Side-chain edits in a nanobody directed at a DUF402 protein

The target, a DUF402 domain-containing protein from Halonatronomonas betaini: MKTGLYKWGDYDFQYNFELIDVFKIVPNGVLCLTSALAYYDLTTYNPWQYEIAIERSKKVTLADYPPIKLVYFSSKQLELGIIEVDIDGHTVRIYDLEKTICDCVRYRNKIGIDIVKEGIKEYLKRKDKDLNKLMKYAEVCRVQKIIKEYLEVLI

The starting nanobody (VHH): QVQLQESGGGLVQAGGSLRLSCAASGSIFNFYRLDWDRQAPGKQRELVATIKKFFFITYADSVKGRFTISRDNAKNTVYLQMNSLKPEDTAVYYCNARAKSPSGEREEYWGQGTQVTVSS

Backbone model:
Amino acid sequence: MKTGLYKWGDYDFQYNFELIDVFKIVPNGVLCLTSALAYYDLTTYNPWQYEIAIERSKKVTLADYPPIKLVYFSSKQLELGIIEVDIDGHTVRIYDLEKTICDCVRYRNKIGIDIVKEGIKEYLKRKDKDLNKLMKYAEVCRVQKIIKEYLEVLI
Amino acid sequence: QVQLQESGGGLVQAGGSLRLSCAASGSIFNFYRLDWDRQAPGKQRELVATIKKFFFITYADSVKGRFTISRDNAKNTVYLQMNSLKPEDTAVYYCNARAKSPSGEREEYWGQGTQVTVSS
Repeated sequence: MKTGLYKWGDYDFQYNFELIDVFKIVPNGVLCLTSALAYYDLTTYNPWQYEIAIERSKKVTLADYPPIKLVYFSSKQLELGIIEVDIDGHTVRIYDLEKTICDCVRYRNKIGIDIVKEGIKEYLKRKDKDLNKLMKYAEVCRVQKIIKEYLEVLI
Repeated sequence: QVQLQESGGGLVQAGGSLRLSCAASGSIFNFYRLDWDRQAPGKQRELVATIKKFFFITYADSVKGRFTISRDNAKNTVYLQMNSLKPEDTAVYYCNARAKSPSGEREEYWGQGTQVTVSS
């Protein structure tokens, strides 16, 4: 019997239960890419997998459920921009706004250029954006030129 | 036009429960965000609960632990389970979906609302 696939009238809270199980499977992982974009309201794309960053040398055995896509970062890129947020009373490790944008730009050919452009456009509308922080992170992630090009078109 | 239909409102005694439904028709099923809002007479509309794809559920402090938002993909319906209701929960409850229109634009869609009345 698969956990989290059944509907119980008043017990339709499996979404948050899935996220808890994700971090039991990948305890040192970080929510990233389009999954983080969705958390920040930076995308209309609906991811169907939990995108979880881990260190490139790590191995994790995944179950069939919840649906996890592992993303392998170098130690330097993994460590940058990690924050903890509360989702329905549970602490979740996620990249902050600026690191999320940098990672999406770096992975633009895998996640889709239109998703990345939407993410940057929506990021620029936010009151809590920090362009200096974005460019500092972009330097570490080696995407500063590409981000500048997108900013020139979008601004 | 995409339609949202709220249902499940009504009169209930304090301490009681109701389950609100927000049914989406057509392509609007692919919401990237759906909110439940409420508006009491003479007050501003306030956010009650949010569900974003998969995992991002949040609640207003006034309803945490009492209200639960959920989604039934088979029925294209989002629910708000309201337990331990208080007279202060009396309001018209609205669902608000944020999705792409058929033309690809970001759009908000609202239902007509459903009345919830909690008696002392």

The site centered on a target loop running from Asp41 to Gln49. Around it lay the helical residues Tyr15, Ser35, Ala38, Tyr39, Glu118 and Glu122, the strand residues Tyr50, Asp86 and Ile87, and Asp88 in another loop. Residues are numbered sequentially along each chain, not by an antibody scheme.

At the start, the nanobody's Arg33 (CDR1) and Lys52 (CDR2) formed salt bridges with target Asp41, while its Tyr32 (CDR1) and Lys100 (CDR3) rested against target Thr44. Nanobody Arg106 (CDR3) paired with target Glu118 and Glu122, and the CDR2 residues Phe54 and Phe56 supplied nonpolar contacts.

All structures and binding changes described here were computed, and none was measured in a laboratory. Each variant was made from, and compared with, the best design up to that point, called the baseline.

1. The edit p.Lys53Gly, in CDR2, raised predicted affinity sharply. The lysine had lain against target Asn46, which the glycine only grazed. The nanobody settled into a different position, with its Phe54 now against Asn46 and its Phe55 against target Pro47 and Trp48. Removing a long side chain, and gaining the backbone freedom of glycine, probably let these neighboring rings fit the target loop. This variant became the baseline.

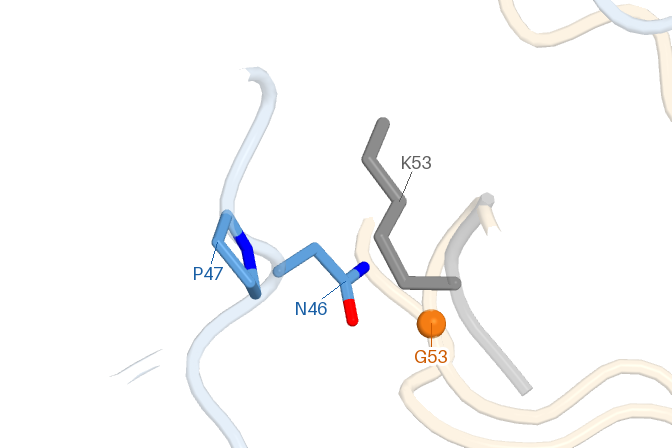
The p.Lys53Gly edit near target Asn46 and Pro47, with the old side chain in gray, the new residue in orange and target residues in blue. Only one of the repeated predictions is pictured each time, with dashes for its possible hydrogen bonds; the text goes by what most predictions agree on, which may be fewer bonds.

2. Also in CDR2, p.Phe56Ile was predicted to stabilize the complex. The phenylalanine had touched target Leu19, Leu31, Ser35, Ala38, Tyr39 and Ile87, whereas the isoleucine kept only Tyr39. As the binder moved, however, its Ile57 formed a backbone-to-backbone hydrogen bond with target Asp88, its Lys52 leaned on Tyr39, and its Phe55 exchanged Trp48 for Ser35. The smaller side chain may have given up contacts of its own for a better seating of the whole loop. The edit was carried forward.

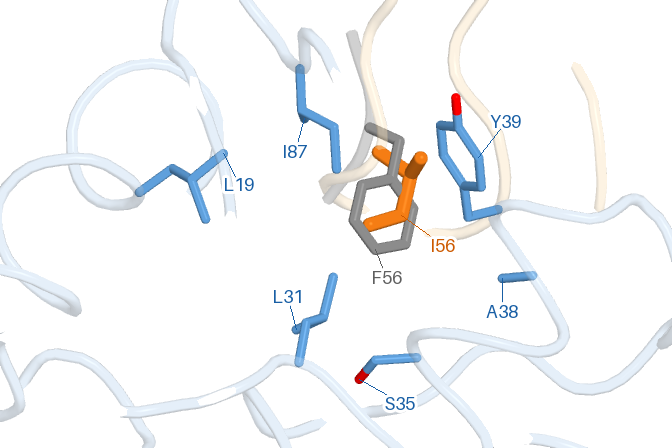
The p.Phe56Ile edit among target Leu19, Leu31, Ser35, Ala38, Tyr39 and Ile87.

3. With p.Asn30Asp, in CDR1, predicted affinity was essentially unchanged. Both residues merely brushed target Asn46. They are nearly the same shape, and the added negative charge apparently met nothing that rewarded or penalized it. The baseline stayed as it was.

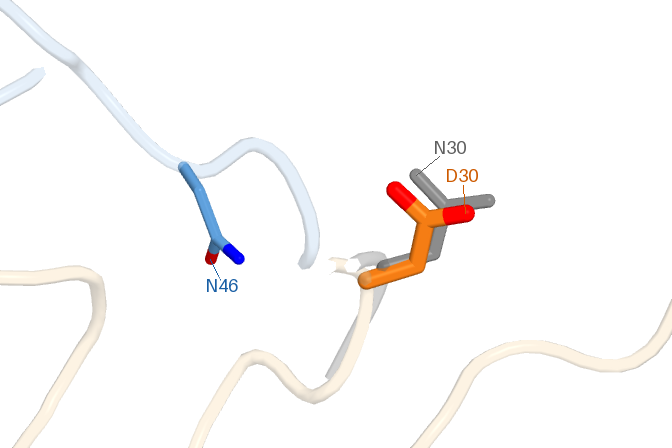
The p.Asn30Asp edit beside target Asn46.

4. The calculation was indifferent to p.Tyr59Phe, in CDR2. Either ring made only glancing contact with target Asp88, which suggested that the tyrosine hydroxyl contributed little. Nanobody Phe54 picked up a contact with target Pro47, to no evident benefit, and the edit was not kept.

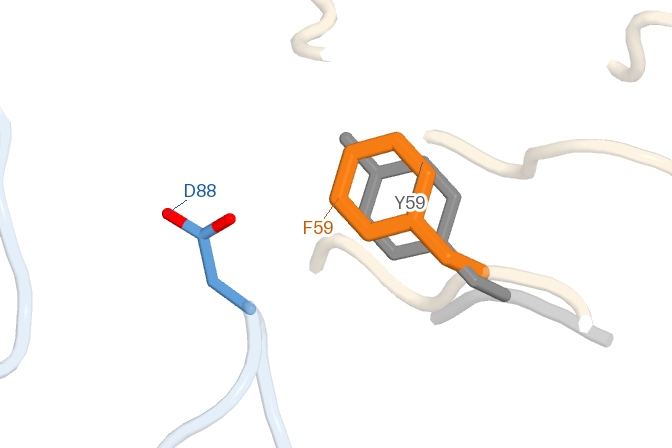
The p.Tyr59Phe edit beside target Asp88.

5. The CDR1 edit p.Leu34Met left predicted binding about where it was. Neither side chain had a persistent contact with the target, so this exchange of similar hydrophobic residues had little direct means of affecting the interface. It was set aside.

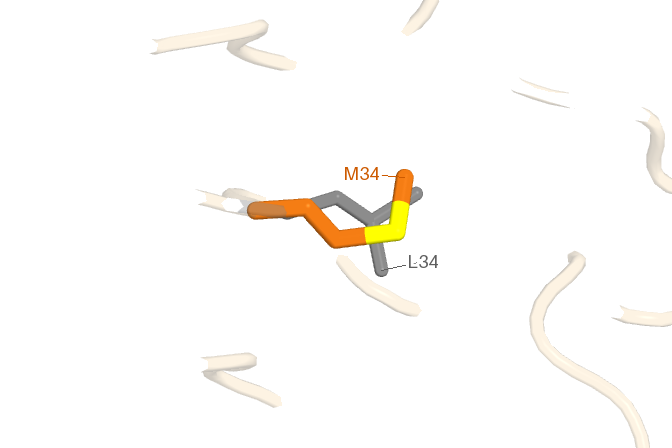
The p.Leu34Met edit, with no target residue close enough to be drawn.

6. Together, the CDR2 edits p.Lys52Ser, p.Phe54Trp and p.Tyr59Arg were predicted to diminish binding severely. Lys52 had lain along target Ala38, Tyr39 and Asp41, donating a hydrogen bond to the Tyr39 backbone and forming a salt bridge with Asp41. The short, uncharged serine retained only the Ala38 contact. In the rearranged complex, Trp54 touched target Asn46 and Trp48 in place of Tyr15 and Asn46, and Arg59 gained salt bridges with target Glu18 and Asp88. Losing the lysine was a plausible cause, though that edit was not tested alone. The new salt bridges did not rescue the variant, which was dropped.

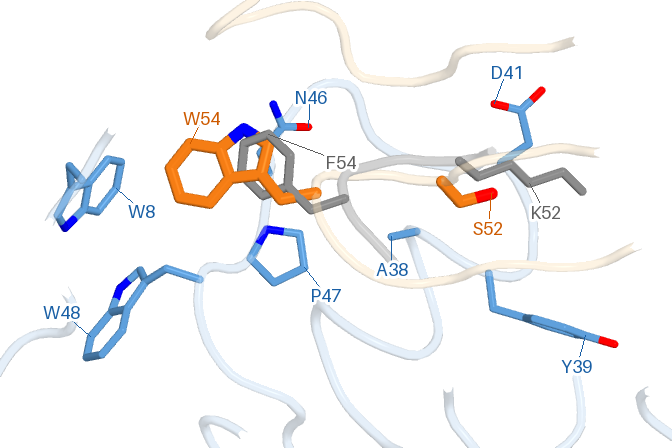
The p.Phe54Trp and p.Lys52Ser edits, with target residues including Ala38, Tyr39, Asp41, Asn46 and Trp48.

7. Predicted affinity fell when p.Phe29Trp in CDR1 was combined with p.Thr58Pro and p.Tyr59Asn in CDR2. Position 29 had no lasting target contact with either ring. Pro58 met target Asp88, where threonine had only skimmed Tyr39 and Asp86, and Asn59 lost the tyrosine's faint contact with Asp88. The binder also moved: its Phe54 left target Asn46 and gained Pro47 and Tyr50, while its Phe55 left Ser35 and Pro47 and gained Leu19. Proline restricts the backbone and may have disturbed CDR2, but the three effects could not be separated. The baseline was retained.

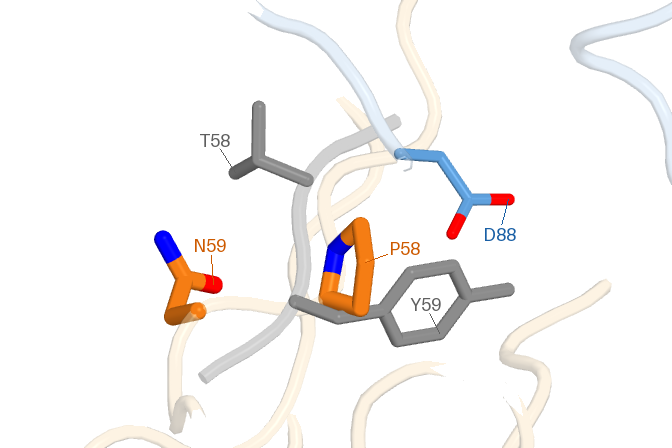
The p.Thr58Pro and p.Tyr59Asn edits near target Asp88, with the old binder superimposed on the new pose.

8. On its own, p.Phe54Trp made no appreciable difference to predicted affinity. The tryptophan kept the phenylalanine's contact with target Asn46 and lost the one with Tyr15. A larger aromatic ring was thus tolerated, which pointed to the other two edits, or to the combination, as the problem in variant 6. The baseline kept Phe54.

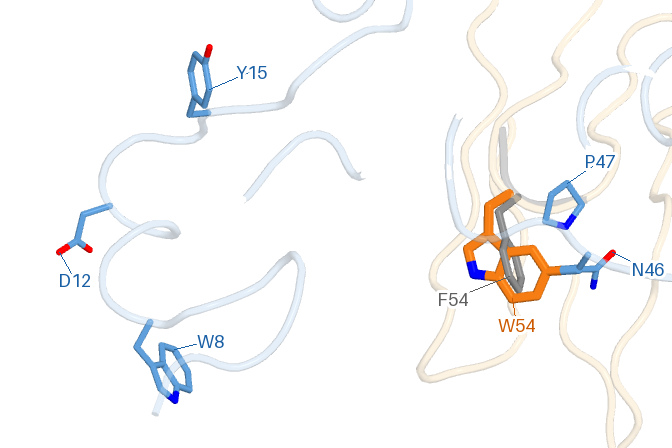
The p.Phe54Trp edit near target Trp8, Asp12, Tyr15, Asn46 and Pro47.

9. The combination of p.Tyr32Ile and p.Arg33Gly in CDR1 with p.Tyr59Phe in CDR2 was strongly disfavored by the calculation. No reliable binding arrangement emerged, so new contacts could not be assigned. The edits removed the ring that had rested on target Thr44 and the arginine that had paired with target Asp41. Because p.Tyr59Phe had been neutral alone, the CDR1 pair was the likelier cause, though their shares were unknown. None of the edits was kept.

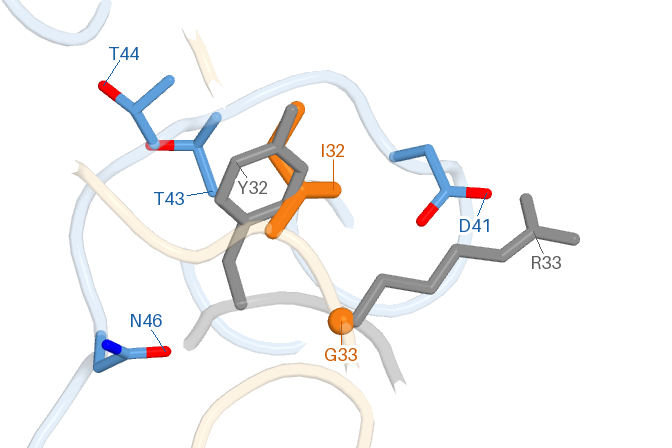
The p.Tyr32Ile and p.Arg33Gly edits near target Asp41, Thr43, Thr44 and Asn46.

10. A variant carrying p.Lys52Leu, p.Phe55Met and p.Ile57Leu, all in CDR2, showed a steep fall in predicted affinity. The model could not place it on the target with confidence. In the baseline, Lys52 had bonded to target Tyr39 and Asp41, Phe55 had nestled among target Ser35, Pro47, Gln49 and Tyr50, and Ile57 had contacted target Asp88. Leucine cannot supply the lysine's charge or side-chain hydrogen bond, so the result echoed variant 6, but the other edits could also have contributed. The variant was discarded.

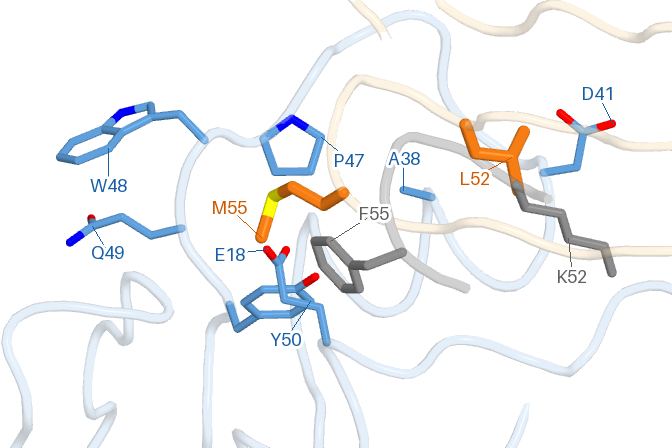
The p.Phe55Met and p.Lys52Leu edits, with target residues including Ala38, Asp41, Pro47, Gln49 and Tyr50.

11. The single edit p.Phe54Gly was predicted to destabilize the complex. The ring had lain against target Tyr15 and Asn46, while glycine made only marginal contact with Trp8 and Asn46. The binder shifted, and its Phe55 lost target Gln49. Glycine had been favored at position 53, but one residue along it seemingly removed useful contact surface. The baseline was unchanged.

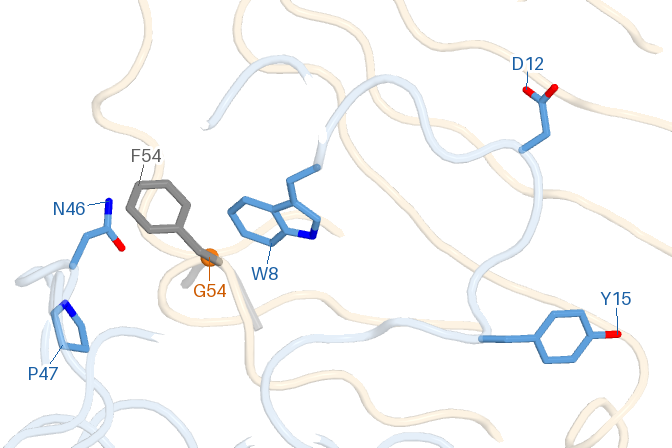
The p.Phe54Gly edit near target Trp8, Asp12, Tyr15, Asn46 and Pro47.

12. Predicted affinity rose with p.Asn30Asp in CDR1 plus p.Phe54Tyr and p.Thr58Ile in CDR2. Asp30, like the asparagine, scarcely reached target Asn46. Tyr54 lay against target Asn46 and Trp48, where phenylalanine had met Tyr15 and Asn46. Ile58 turned the threonine's slight contact with target Tyr39 into real packing, as suits a nonpolar side chain beside an aromatic ring. Since p.Asn30Asp had been neutral alone, the gain probably came from one or both CDR2 edits. All three entered the baseline.

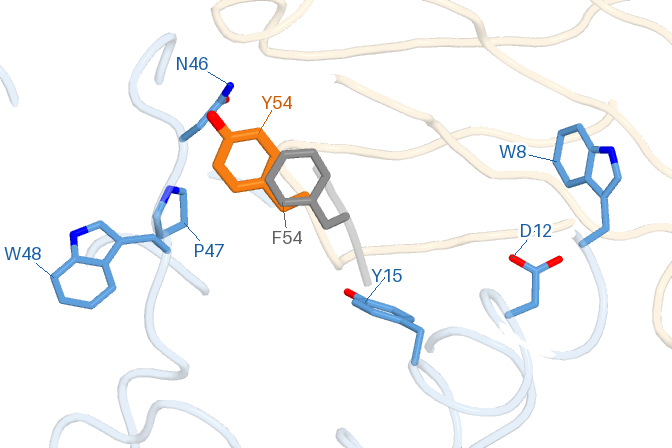
The p.Phe54Tyr edit, with target residues including Tyr15, Asn46, Pro47 and Trp48.

13. Introducing p.Phe31Lys in CDR1 with p.Ile58Gln and p.Tyr59Asn in CDR2 was predicted to diminish binding greatly. The calculation found no dependable placement for this variant. Phe31 had hydrogen-bonded to target Asn46 through its backbone, Ile58 had covered target Tyr39, and Tyr59 had been at the fringe near target Asp88. Lysine could in principle make the same backbone bond, so any harm from that edit may have involved loop shape or charge, while glutamine made position 58 polar. No single cause was established, and the edits were dropped.

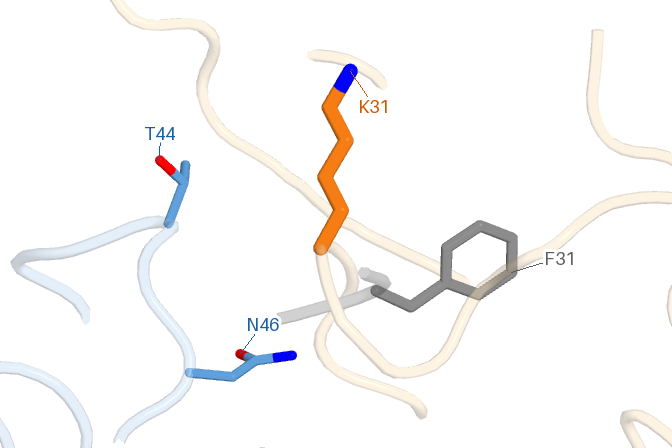
The p.Phe31Lys edit near target Thr44 and Asn46, with the variant superimposed on the earlier design's pose.

14. The edit p.Tyr54Ser was disfavored by the calculation. Serine gave up the tyrosine's contacts with target Asn46 and Trp48 and only grazed Pro47. The backbone hydrogen bond from nanobody Phe29 to target Asn46 also disappeared. As with glycine, a small residue appeared unable to fill this space, even one bearing a hydroxyl. Tyr54 was retained.

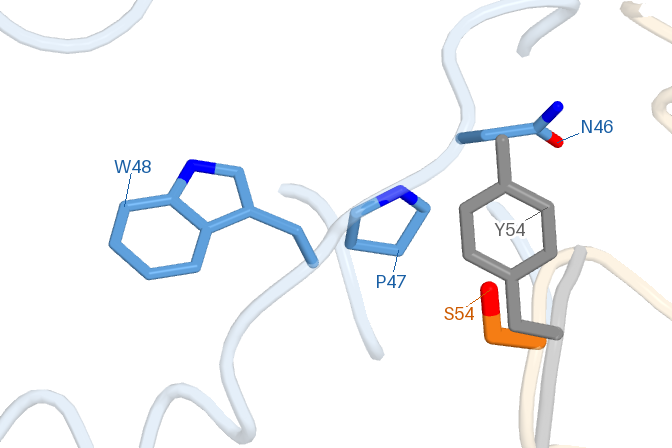
The p.Tyr54Ser edit beside target Asn46, Pro47 and Trp48.

15. In CDR1, p.Tyr32Ala caused a large drop in predicted affinity. Alanine still touched target Thr44, as tyrosine had. The binder repositioned, and its Arg33 and Arg106 even gained contacts with target Asp41, the latter a hydrogen bond to the backbone. The contacts alone did not explain the drop. The ring may have buried more surface or braced the neighboring loops, and its loss could also have mattered in variant 9. The edit was not kept.

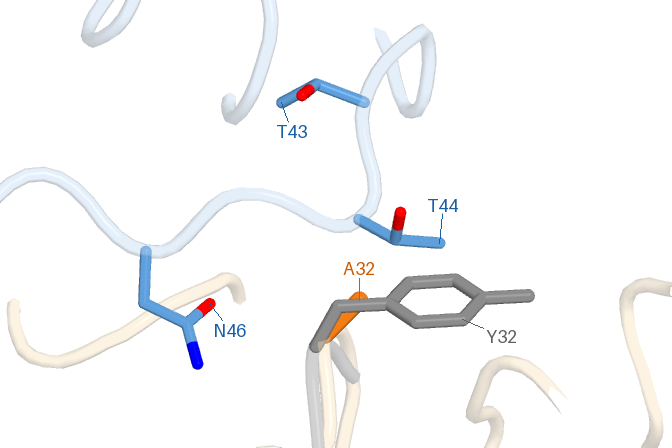
The p.Tyr32Ala edit beside target Thr43, Thr44 and Asn46.

16. The CDR1 edits p.Asp30Gly and p.Phe31Trp, together with p.Phe55Met in CDR2, were predicted to destabilize the complex substantially. Position 30 stayed marginal, and Trp31 preserved the backbone hydrogen bond to target Asn46. Met55 kept target Pro47, Gln49 and Tyr50, traded Tyr15 and Ser35 for Phe17 and Trp48, and added a backbone hydrogen bond to Tyr50. As the binder moved, its Phe29 lost the bond to target Asn46 and its Ile57 no longer packed against target Asp88. These losses elsewhere may have outweighed the local gains, though they could not be traced to one edit. The baseline stood.

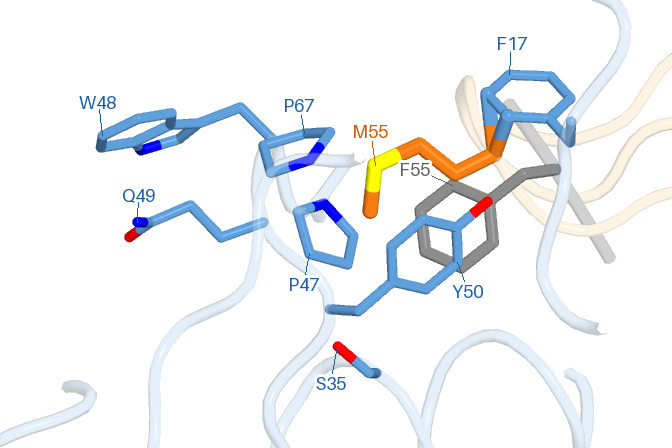
The p.Phe55Met edit, with target residues including Phe17, Ser35, Pro47, Trp48, Gln49 and Tyr50.

17. With p.Tyr54Leu, predicted affinity fell. Leucine touched target Tyr15 instead of Asn46 and Trp48, the binder's orientation changed, and its Phe55 lost target Gln49. Hydrophobicity alone seemed insufficient here. Phenylalanine, tryptophan and tyrosine had each lain against Asn46 in their better-scoring designs, suggesting that a flat ring suited this surface. The edit was not adopted.

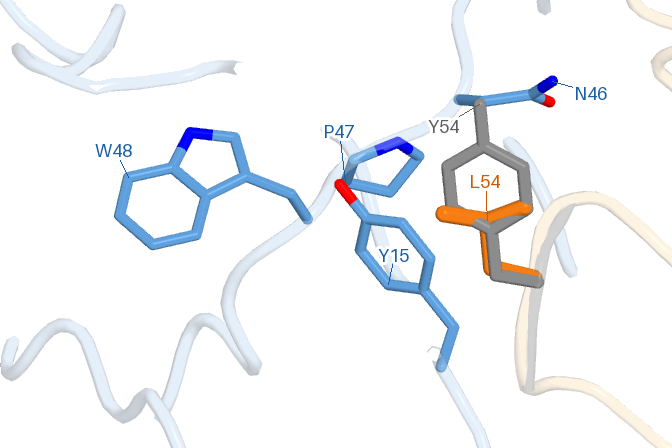
The p.Tyr54Leu edit beside target Tyr15, Asn46, Pro47 and Trp48.

The best design overall was variant 12, which carried p.Asn30Asp, p.Lys53Gly, p.Phe54Tyr, p.Phe56Ile and p.Thr58Ile. Its predicted affinity was far above that of the starting nanobody, and its interface was modelled with confidence.

The final sequence: QVQLQESGGGLVQAGGSLRLSCAASGSIFDFYRLDWDRQAPGKQRELVATIKGYFIIIYADSVKGRFTISRDNAKNTVYLQMNSLKPEDTAVYYCNARAKSPSGEREEYWGQGTQVTVSS

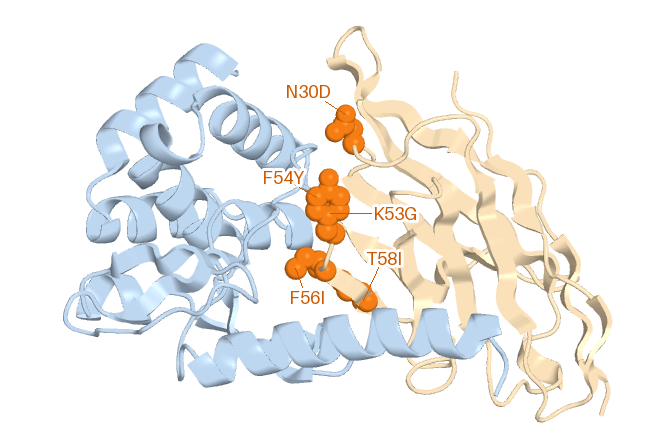
The whole final complex, with the target in pale blue, the binder in pale orange and the side chains that differ from the start as orange spheres.

Against this target, the predictions favored a CDR2 with glycine at 53, an aromatic ring at 54 against target Asn46, and isoleucine rather than phenylalanine at 56, beside target Tyr39 and Ile87. In CDR1 they favored the tyrosine at 32, against target Thr44. Single edits supported each of these preferences. Combined edits gave weaker support for Lys52 and Arg33 opposite target Asp41, Phe55 along target Pro47, Gln49 and Tyr50, and a nonpolar residue at 58 on target Tyr39.

The final model also relied on backbone hydrogen bonds from nanobody Phe29 and Phe31 to target Asn46, and from nanobody Ile57 to target Asp88. Binder positions that were never varied added further contacts: framework Lys64 paired with target Asp86, Arg106 paired with target Glu118 and Glu122, and Lys100 rested on target Thr44.

Conservative edits at binder positions 30, 34 and 59 made little computed difference. The predictions argued against small or aliphatic residues at 54, alanine at 32, and combinations that removed a positive charge facing target Asp41. They favored a binder that kept those charges and seated its aromatic rings along the target loop from Thr44 to Gln49.